The site on this target, the type IV secretion system putative lipoprotein virB7 from Ignavibacteriota, mixes aromatic rings with charged and polar groups on strands bordered by acidic loops. A binder has to cover the rings while finding partners for the polar groups it buries. All binding effects described here come from scoring predicted interfaces, not from experiments.

Target sequence: MKRIILLLFALLLVTSCSKKEEKFEAFGAEAFAFDIGDGTAEVNATVRVKGFTQTEKDNIYKAAVAYEVDLVKPDSTIRKSVFKFIQKDEKNEPINDVALDTQFSLDSTYKAGTYTLIYRIADKNSDNTLETKVNFDLEW

Starting antibody Fv: VH: QVQLVQSGAEVKKPGASVKVSCKASGYIFTLKHAHWVRQAPGQGLEWMGEISLRNGKTNYNEKFNTRVTMTRDTSTSTVYMELSSLRSEDTAVYYCVLRNLQTVNELLYYWGQGTTVTVSS VL: DIQLTQSPSFLSASVGDRVTITCSASTSKGLVEWYQQKPGKAPKLLIYTNKILQSGVPSRFSGSGSGTEFTLTISSLQPEDFATYYCHQKYRKHSTFGQGTKLEIK

The two are predicted to dock like this:
Amino acid sequence: MKRIILLLFALLLVTSCSKKEEKFEAFGAEAFAFDIGDGTAEVNATVRVKGFTQTEKDNIYKAAVAYEVDLVKPDSTIRKSVFKFIQKDEKNEPINDVALDTQFSLDSTYKAGTYTLIYRIADKNSDNTLETKVNFDLEW
Amino acid sequence: QVQLVQSGAEVKKPGASVKVSCKASGYIFTLKHAHWVRQAPGQGLEWMGEISLRNGKTNYNEKFNTRVTMTRDTSTSTVYMELSSLRSEDTAVYYCVLRNLQTVNELLYYWGQGTTVTVSS
Amino acid sequence: DIQLTQSPSFLSASVGDRVTITCSASTSKGLVEWYQQKPGKAPKLLIYTNKILQSGVPSRFSGSGSGTEFTLTISSLQPEDFATYYCHQKYRKHSTFGQGTKLEIK
């Protein structure tokens, strides 16, 4: 009897503690490389994030999400920081997500193959960080 | 600082050709593409095509593909756009544009002053 | 074929107003640039990579959007902002401009 009641209490506490809270997470990652005709390719990429802390004052909501992007080559070597930016958004309503748009170029020293972008993402209004990856193929 | 200086205004008759030049000065060896953009009086911007400064390969807007020729002369840092079989609708200001997307947070983008081409009988 | 559709084509506004111009793209794989053009002058780059201000561009200009829908916002119009605005997209080996939005004083 008492142990069953304690287990039911613990279960209720677990379900109460498991109520939905928006996690700091990435989604919708896409990346594309385009040969632009002179031994150069341009890379367009994006990652969306949600669950960042936003500040509110006088019905104005502000988010700040920093990201830095590293490039993993087909031979597994890494070129660090091909793109970095601090995305700052401001709205008169809660901000659902932000886009981490990314654009850079590759010259002809980059071989055809599969590349990986590593996004290192930090919420500037909390201690939360995350890392996510997206692949693209480079063809000449 | 990169500067683009274009050739002077031209008046042509229908059926003629025009060749517009664009000379670049300054930091040119890392610039990769030259573009040509035109603007008819009271109209919007229209991309005509591009040429690679490295190897001379071209990509033309299909609208102009049979009439436009873009060339470059690396020894003089000059690009050219030639438009043949001119029509009155080709009356416009023609701009050369250099575009270079860099590796970190920078797009280099330079416009020439424009060249007015008037096609009239 | 890339297509960019700007809206509105004409906009009448007063100094101090907040102005929004939209650009709709036929592909979701491109990023946009925004240009300002004054009469008799070459266009001036304002925004690239959807949202990044070109050096020397005032902070009252901002870009937003992703996928196929993009927005240029001027938060508080100044007298020097009355001009025509173009969105531009490079996709693969071709480029396209929107039809333009003429911003007039009233």

Numbering is sequential along each chain. Binder residues are marked VH or VL, and unmarked numbered residues belong to the target.

## Variant 1

VH Leu101, which lies against Glu42, Gln103 and Phe104, changes to Arg, and VL Tyr91, on Phe34, to Leu. The pair scores below the starting design. Arginine bonds to Glu42 and Gln103 but loses Phe104 and a backbone hydrogen bond to Ser105, which may outweigh its new salt bridge.

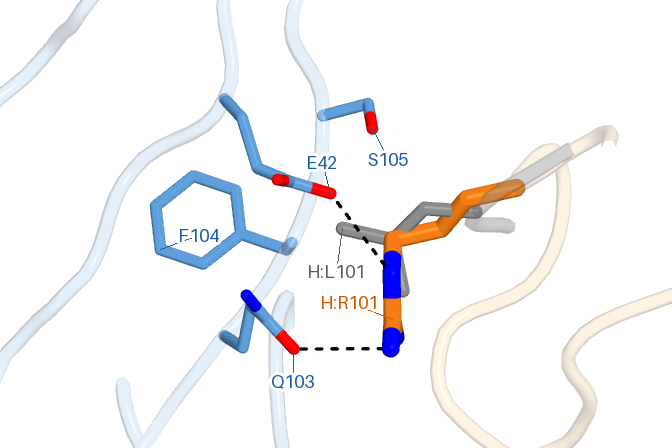
VH Leu101 to Arg near Glu42 and Phe104, with the old side chain gray, the new one orange and target residues blue. In every panel, a dashed line is a polar contact in that particular model; a bond that most other predictions lack is treated as absent in the text.

## Variant 2

VH Thr103, resting against Arg79, changes to Glu. This scores level with the start and is not kept. Glutamate forms a salt bridge with Arg79, but repulsion from nearby Asp107 may cancel the benefit.

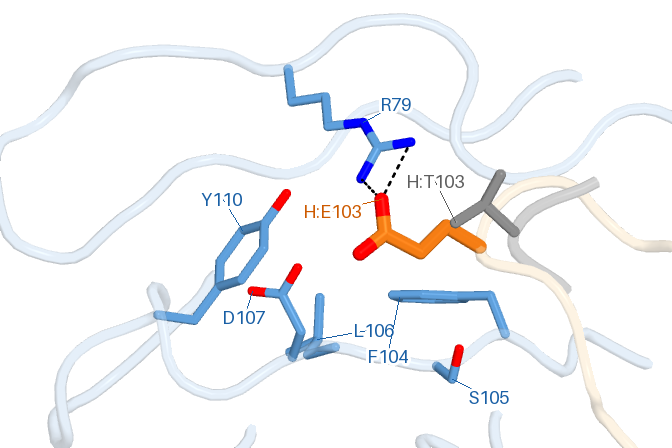
VH Thr103 to Glu, with Arg79 and Asp107.

## Variant 3

VH Ser52, touching Asp38, changes to Val, and VL Asn50, hydrogen-bonded to Asp101, to Lys. The result scores far below the start. No reliable binding arrangement is predicted, so contacts cannot explain the drop.

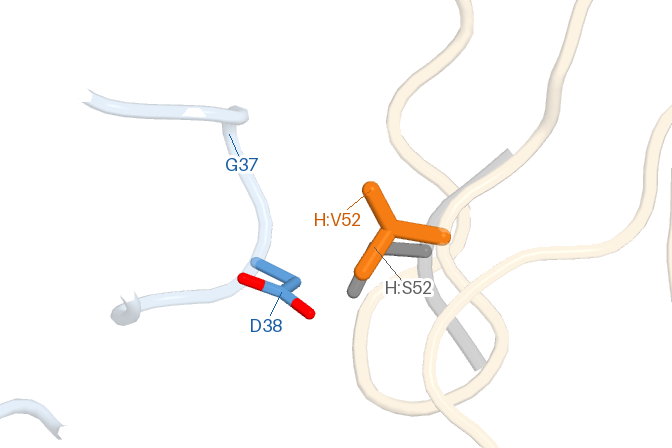
VH Ser52 to Val, with Gly37 and Asp38.

## Variant 4

VL Asn50 to His alters only that partner of Asp101. It scores far below the start. Histidine keeps the hydrogen bond but loses the close fit, and other VL contacts with Phe34, Gln87 and Asp101 disappear. The ring may be too bulky here.

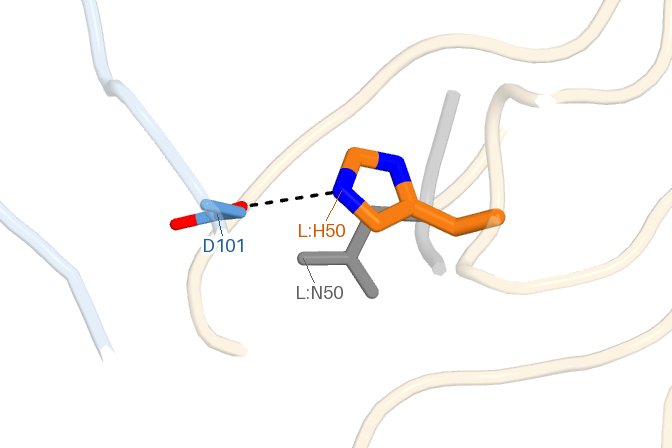
VL Asn50 to His, beside Asp101.

## Variant 5

VL Tyr91 and VL Arg92, both against Phe34, each change to Lys. Together they score below the start. VL Lys92 still reaches Phe34, but VL Lys91 finds no lasting partner, and VL Lys93 leaves Asp35 and Ile36. Reduced nonpolar cover is a plausible cause.

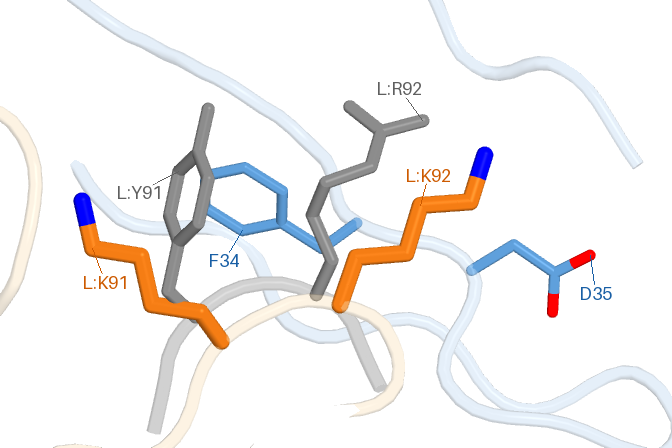
VL Tyr91 to Lys and VL Arg92 to Lys, with Phe34 and Asp35.

## Variant 6

In CDR-H3, VH Gln102, which only grazes Phe104 and Ser105, changes to Ser. The variant scores above the start and becomes the running best. Serine bonds backbone to backbone with Ser105, and the backbone of VH Thr103 gains bonds to Arg79 and Ser105. The shorter side chain probably lets the loop settle against the strand.

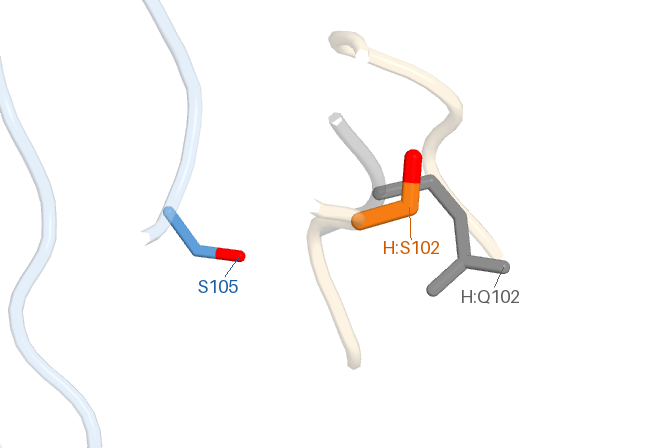
VH Gln102 to Ser, beside Ser105.

## Variant 7

VH Ser52, on Asp38, changes to Lys, and VH Val104, loosely touching Arg79, Ser81 and Val82, to Phe. This combination scores below the running best. Lysine meets Asp38 without a salt bridge, phenylalanine leans on Arg79, and VL Asn50 and VL Lys51 loosen around Asp101. The added bulk may shift the binder.

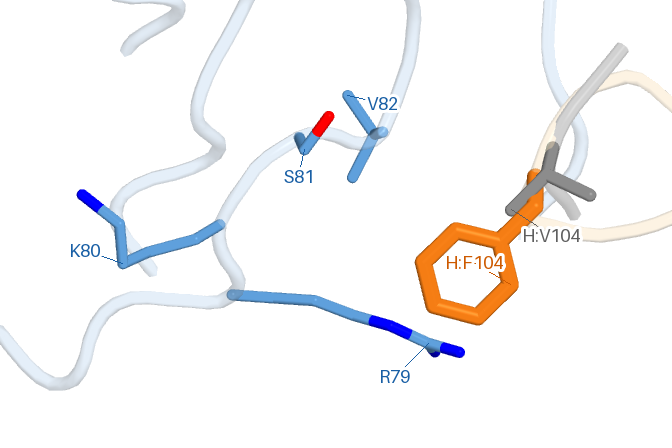
VH Val104 to Phe, with Arg79, Ser81 and Val82.

## Variant 8

VL Leu31, against Asn44 and Gln103, changes to Tyr, and VL Tyr91, on Phe34, to Trp. The design scores far below the running best. Although the new tyrosine bonds to the backbones of Ala45 and Thr102, tryptophan hardly reaches Phe34, and VL Lys29 loses that ring too. Uncovering Phe34 may cost more than the new bonds return.

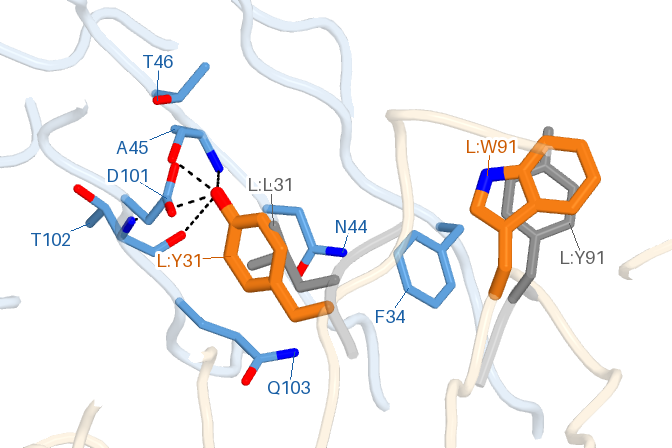
VL Leu31 to Tyr and VL Tyr91 to Trp, with Phe34, Asn44 and Thr102.

## Variant 9

VH Thr103, now bonded to Arg79 and Ser105, changes to Glu, and VL Tyr91, on Phe34, to Leu. The pair scores above the running best, and both changes are kept. Glutamate adds a salt bridge to Arg79 while retaining the backbone bonds, and leucine holds Phe34. Elsewhere, VH His33 engages Ile36 and VL Lys51 pairs with Asp101. Both changes appear in earlier variants that bring no gain, so the benefit may depend on their combination or on VH Ser102.

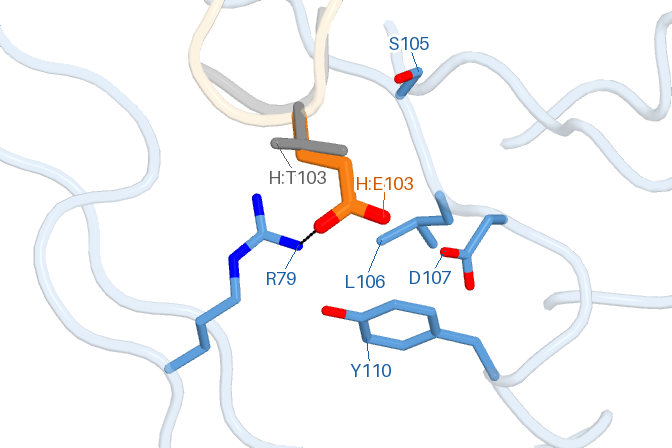
VH Thr103 to Glu, with Arg79, Ser105 and Asp107.

## Variant 10

VH Asn55, at the fringe of Asp38, changes to Thr, and VH Leu101, against Glu42, Gln103 and Phe104, to Glu. This scores far below the running best. Threonine stays peripheral, while glutamate gives up the leucine's contacts and faces Glu42, and neighbouring backbone bonds break. Charge repulsion and lost packing are the likely causes.

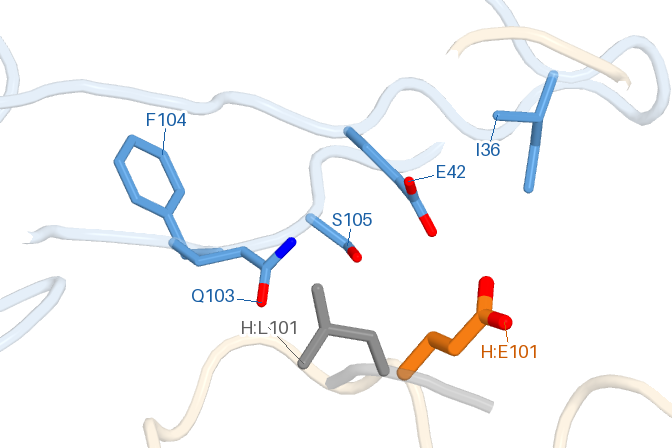
VH Leu101 to Glu, with Glu42, Gln103 and Phe104.

## Variant 11

VH Asn105, touching Phe83 and bonded to the Gln103 backbone, changes to Gly, as does VL Arg92, on Phe34. Scoring above the running best, this variant replaces it. Both glycines only skim the target, but CDR-H2 gains contacts: VH Asn55 and VH Lys57 with Asp38, and VH Asn59 with Ile36. Removing side chains may let the binder tilt toward that loop, though neither change is tested alone.

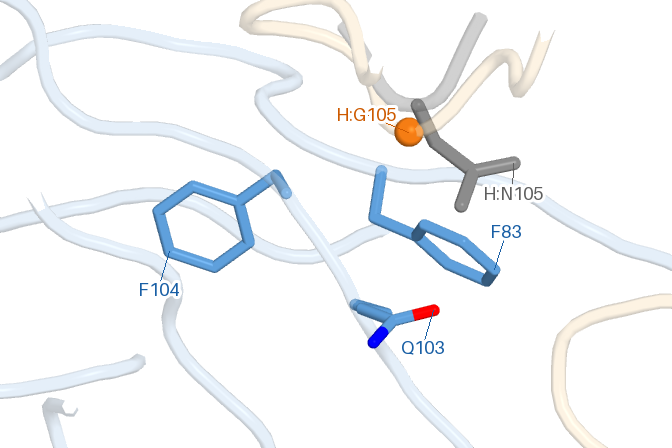
VH Asn105 to Gly, with Phe83, Gln103 and Phe104.

## Variant 12

VH Asn59, bonded to the Ile36 backbone, changes to Ser, and VH Gly105, lightly touching Val82 and Phe83, to Glu. The result scores far below the running best. Serine makes no stable contact, glutamate lies on Phe83, and several CDR-H2 contacts with Asp38 vanish. Either the lost bond or the restored bulk could loosen that loop.

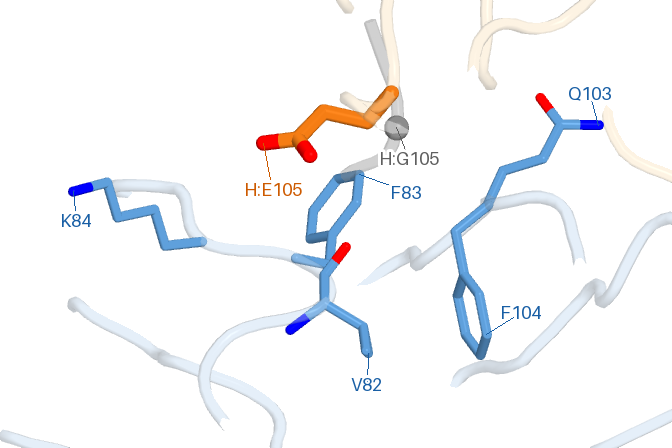
VH Gly105 to Glu, with Val82, Phe83 and Gln103.

## Variant 13

VH Glu103, paired with Arg79 and close to Asp107, changes to Lys. It scores about even with the running best, so glutamate stays. Lysine loses the salt bridge but avoids repelling Asp107, and its backbone bonds to Arg79 and Ser105. The backbone seems to matter more here than the charge.

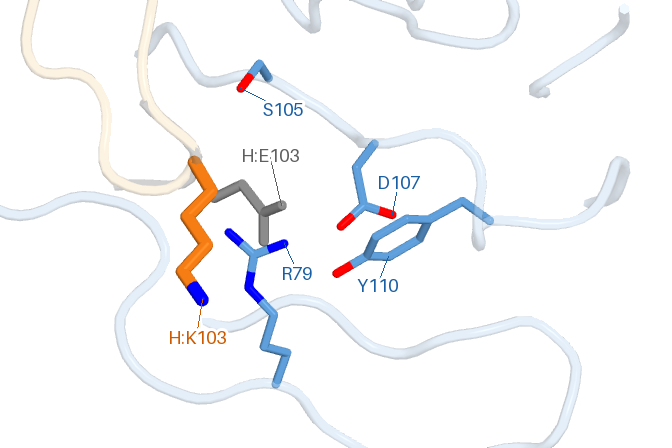
VH Glu103 to Lys, with Arg79, Ser105 and Asp107.

## Variant 14

VH Lys57, lying against Asp38, changes to Leu. The variant scores on a par with the running best and is not kept. Leucine makes the same contact, suggesting that the lysine's charge contributes little.

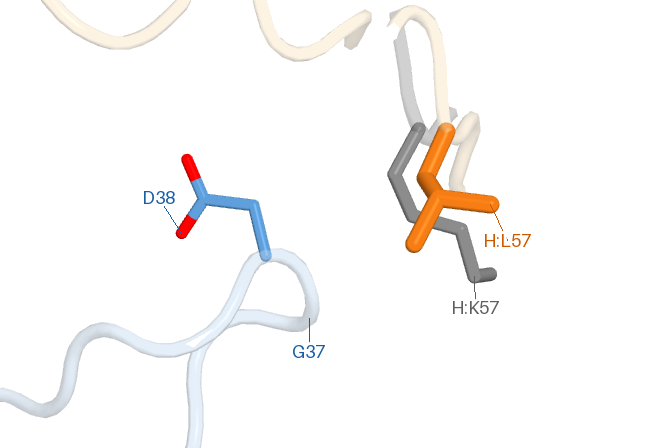
VH Lys57 to Leu, with Gly37 and Asp38.

## Variant 15

VH Gly105, skimming Val82, Phe83 and Gln103, changes to Ser, and VL Leu91, on Phe34, to Trp. Together they score far below the running best. Serine bonds to the backbones of Val82 and Gln103 and tryptophan keeps Phe34, but the CDR-H2 contacts gained in variant 11 are lost. Either larger side chain may push the binder away from the Asp38 loop.

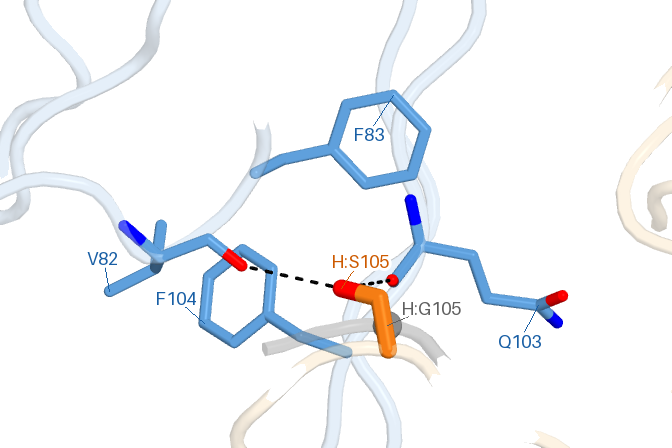
VH Gly105 to Ser, with Val82, Phe83 and Gln103.

## The overall best

Variant 11 is the overall best, scoring far above the start with a confidently predicted interface. It carries VH Gln102 to Ser, VH Thr103 to Glu, VH Asn105 to Gly, VL Tyr91 to Leu and VL Arg92 to Gly.

Final sequence: VH: QVQLVQSGAEVKKPGASVKVSCKASGYIFTLKHAHWVRQAPGQGLEWMGEISLRNGKTNYNEKFNTRVTMTRDTSTSTVYMELSSLRSEDTAVYYCVLRNLSEVGELLYYWGQGTTVTVSS VL: DIQLTQSPSFLSASVGDRVTITCSASTSKGLVEWYQQKPGKAPKLLIYTNKILQSGVPSRFSGSGSGTEFTLTISSLQPEDFATYYCHQKLGKHSTFGQGTKLEIK

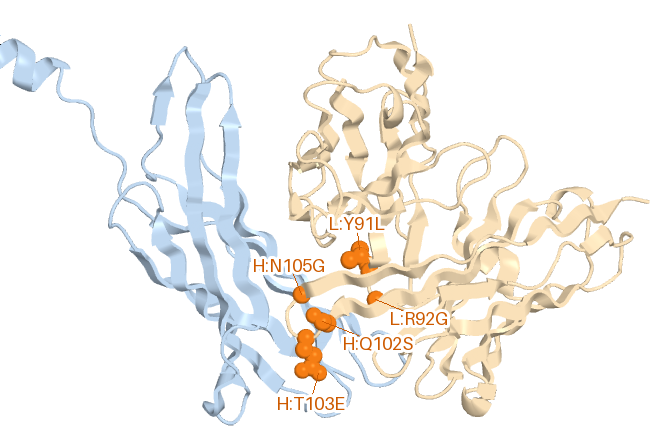
The final complex, with the target pale blue, the binder pale orange and side chains that differ from the start as orange spheres.

## What this target wants

In CDR-H3, the predictions favor nonpolar VH Leu101 against Gln103 and Phe104, and small VH Ser102 for backbone pairing with Ser105, while VH Arg99 pairs with Glu42. VH position 103 accepts either charge. CDR-H2 holds the Ile36 to Asp38 loop through compact polar residues, including VH Ser52, VH Asn55 and VH Asn59, an arrangement that accompanies VH Gly105 and VL Gly92.

Across the site, the favored design covers Phe34 with VL Lys29 and VL Leu91, covers Phe83 and Phe85 with VL Ile52, and meets Asp101 with VL Asn50 and VL Lys51.

The predictions argue against histidine at VL position 50. From paired changes only, they also disfavor charge at VH position 101, larger residues at VH positions 52 and 105, and lysine or tryptophan at VL position 91. New local hydrogen bonds appear to be a poor trade when contacts with Phe34, Asp38 or Asp101 are lost in return.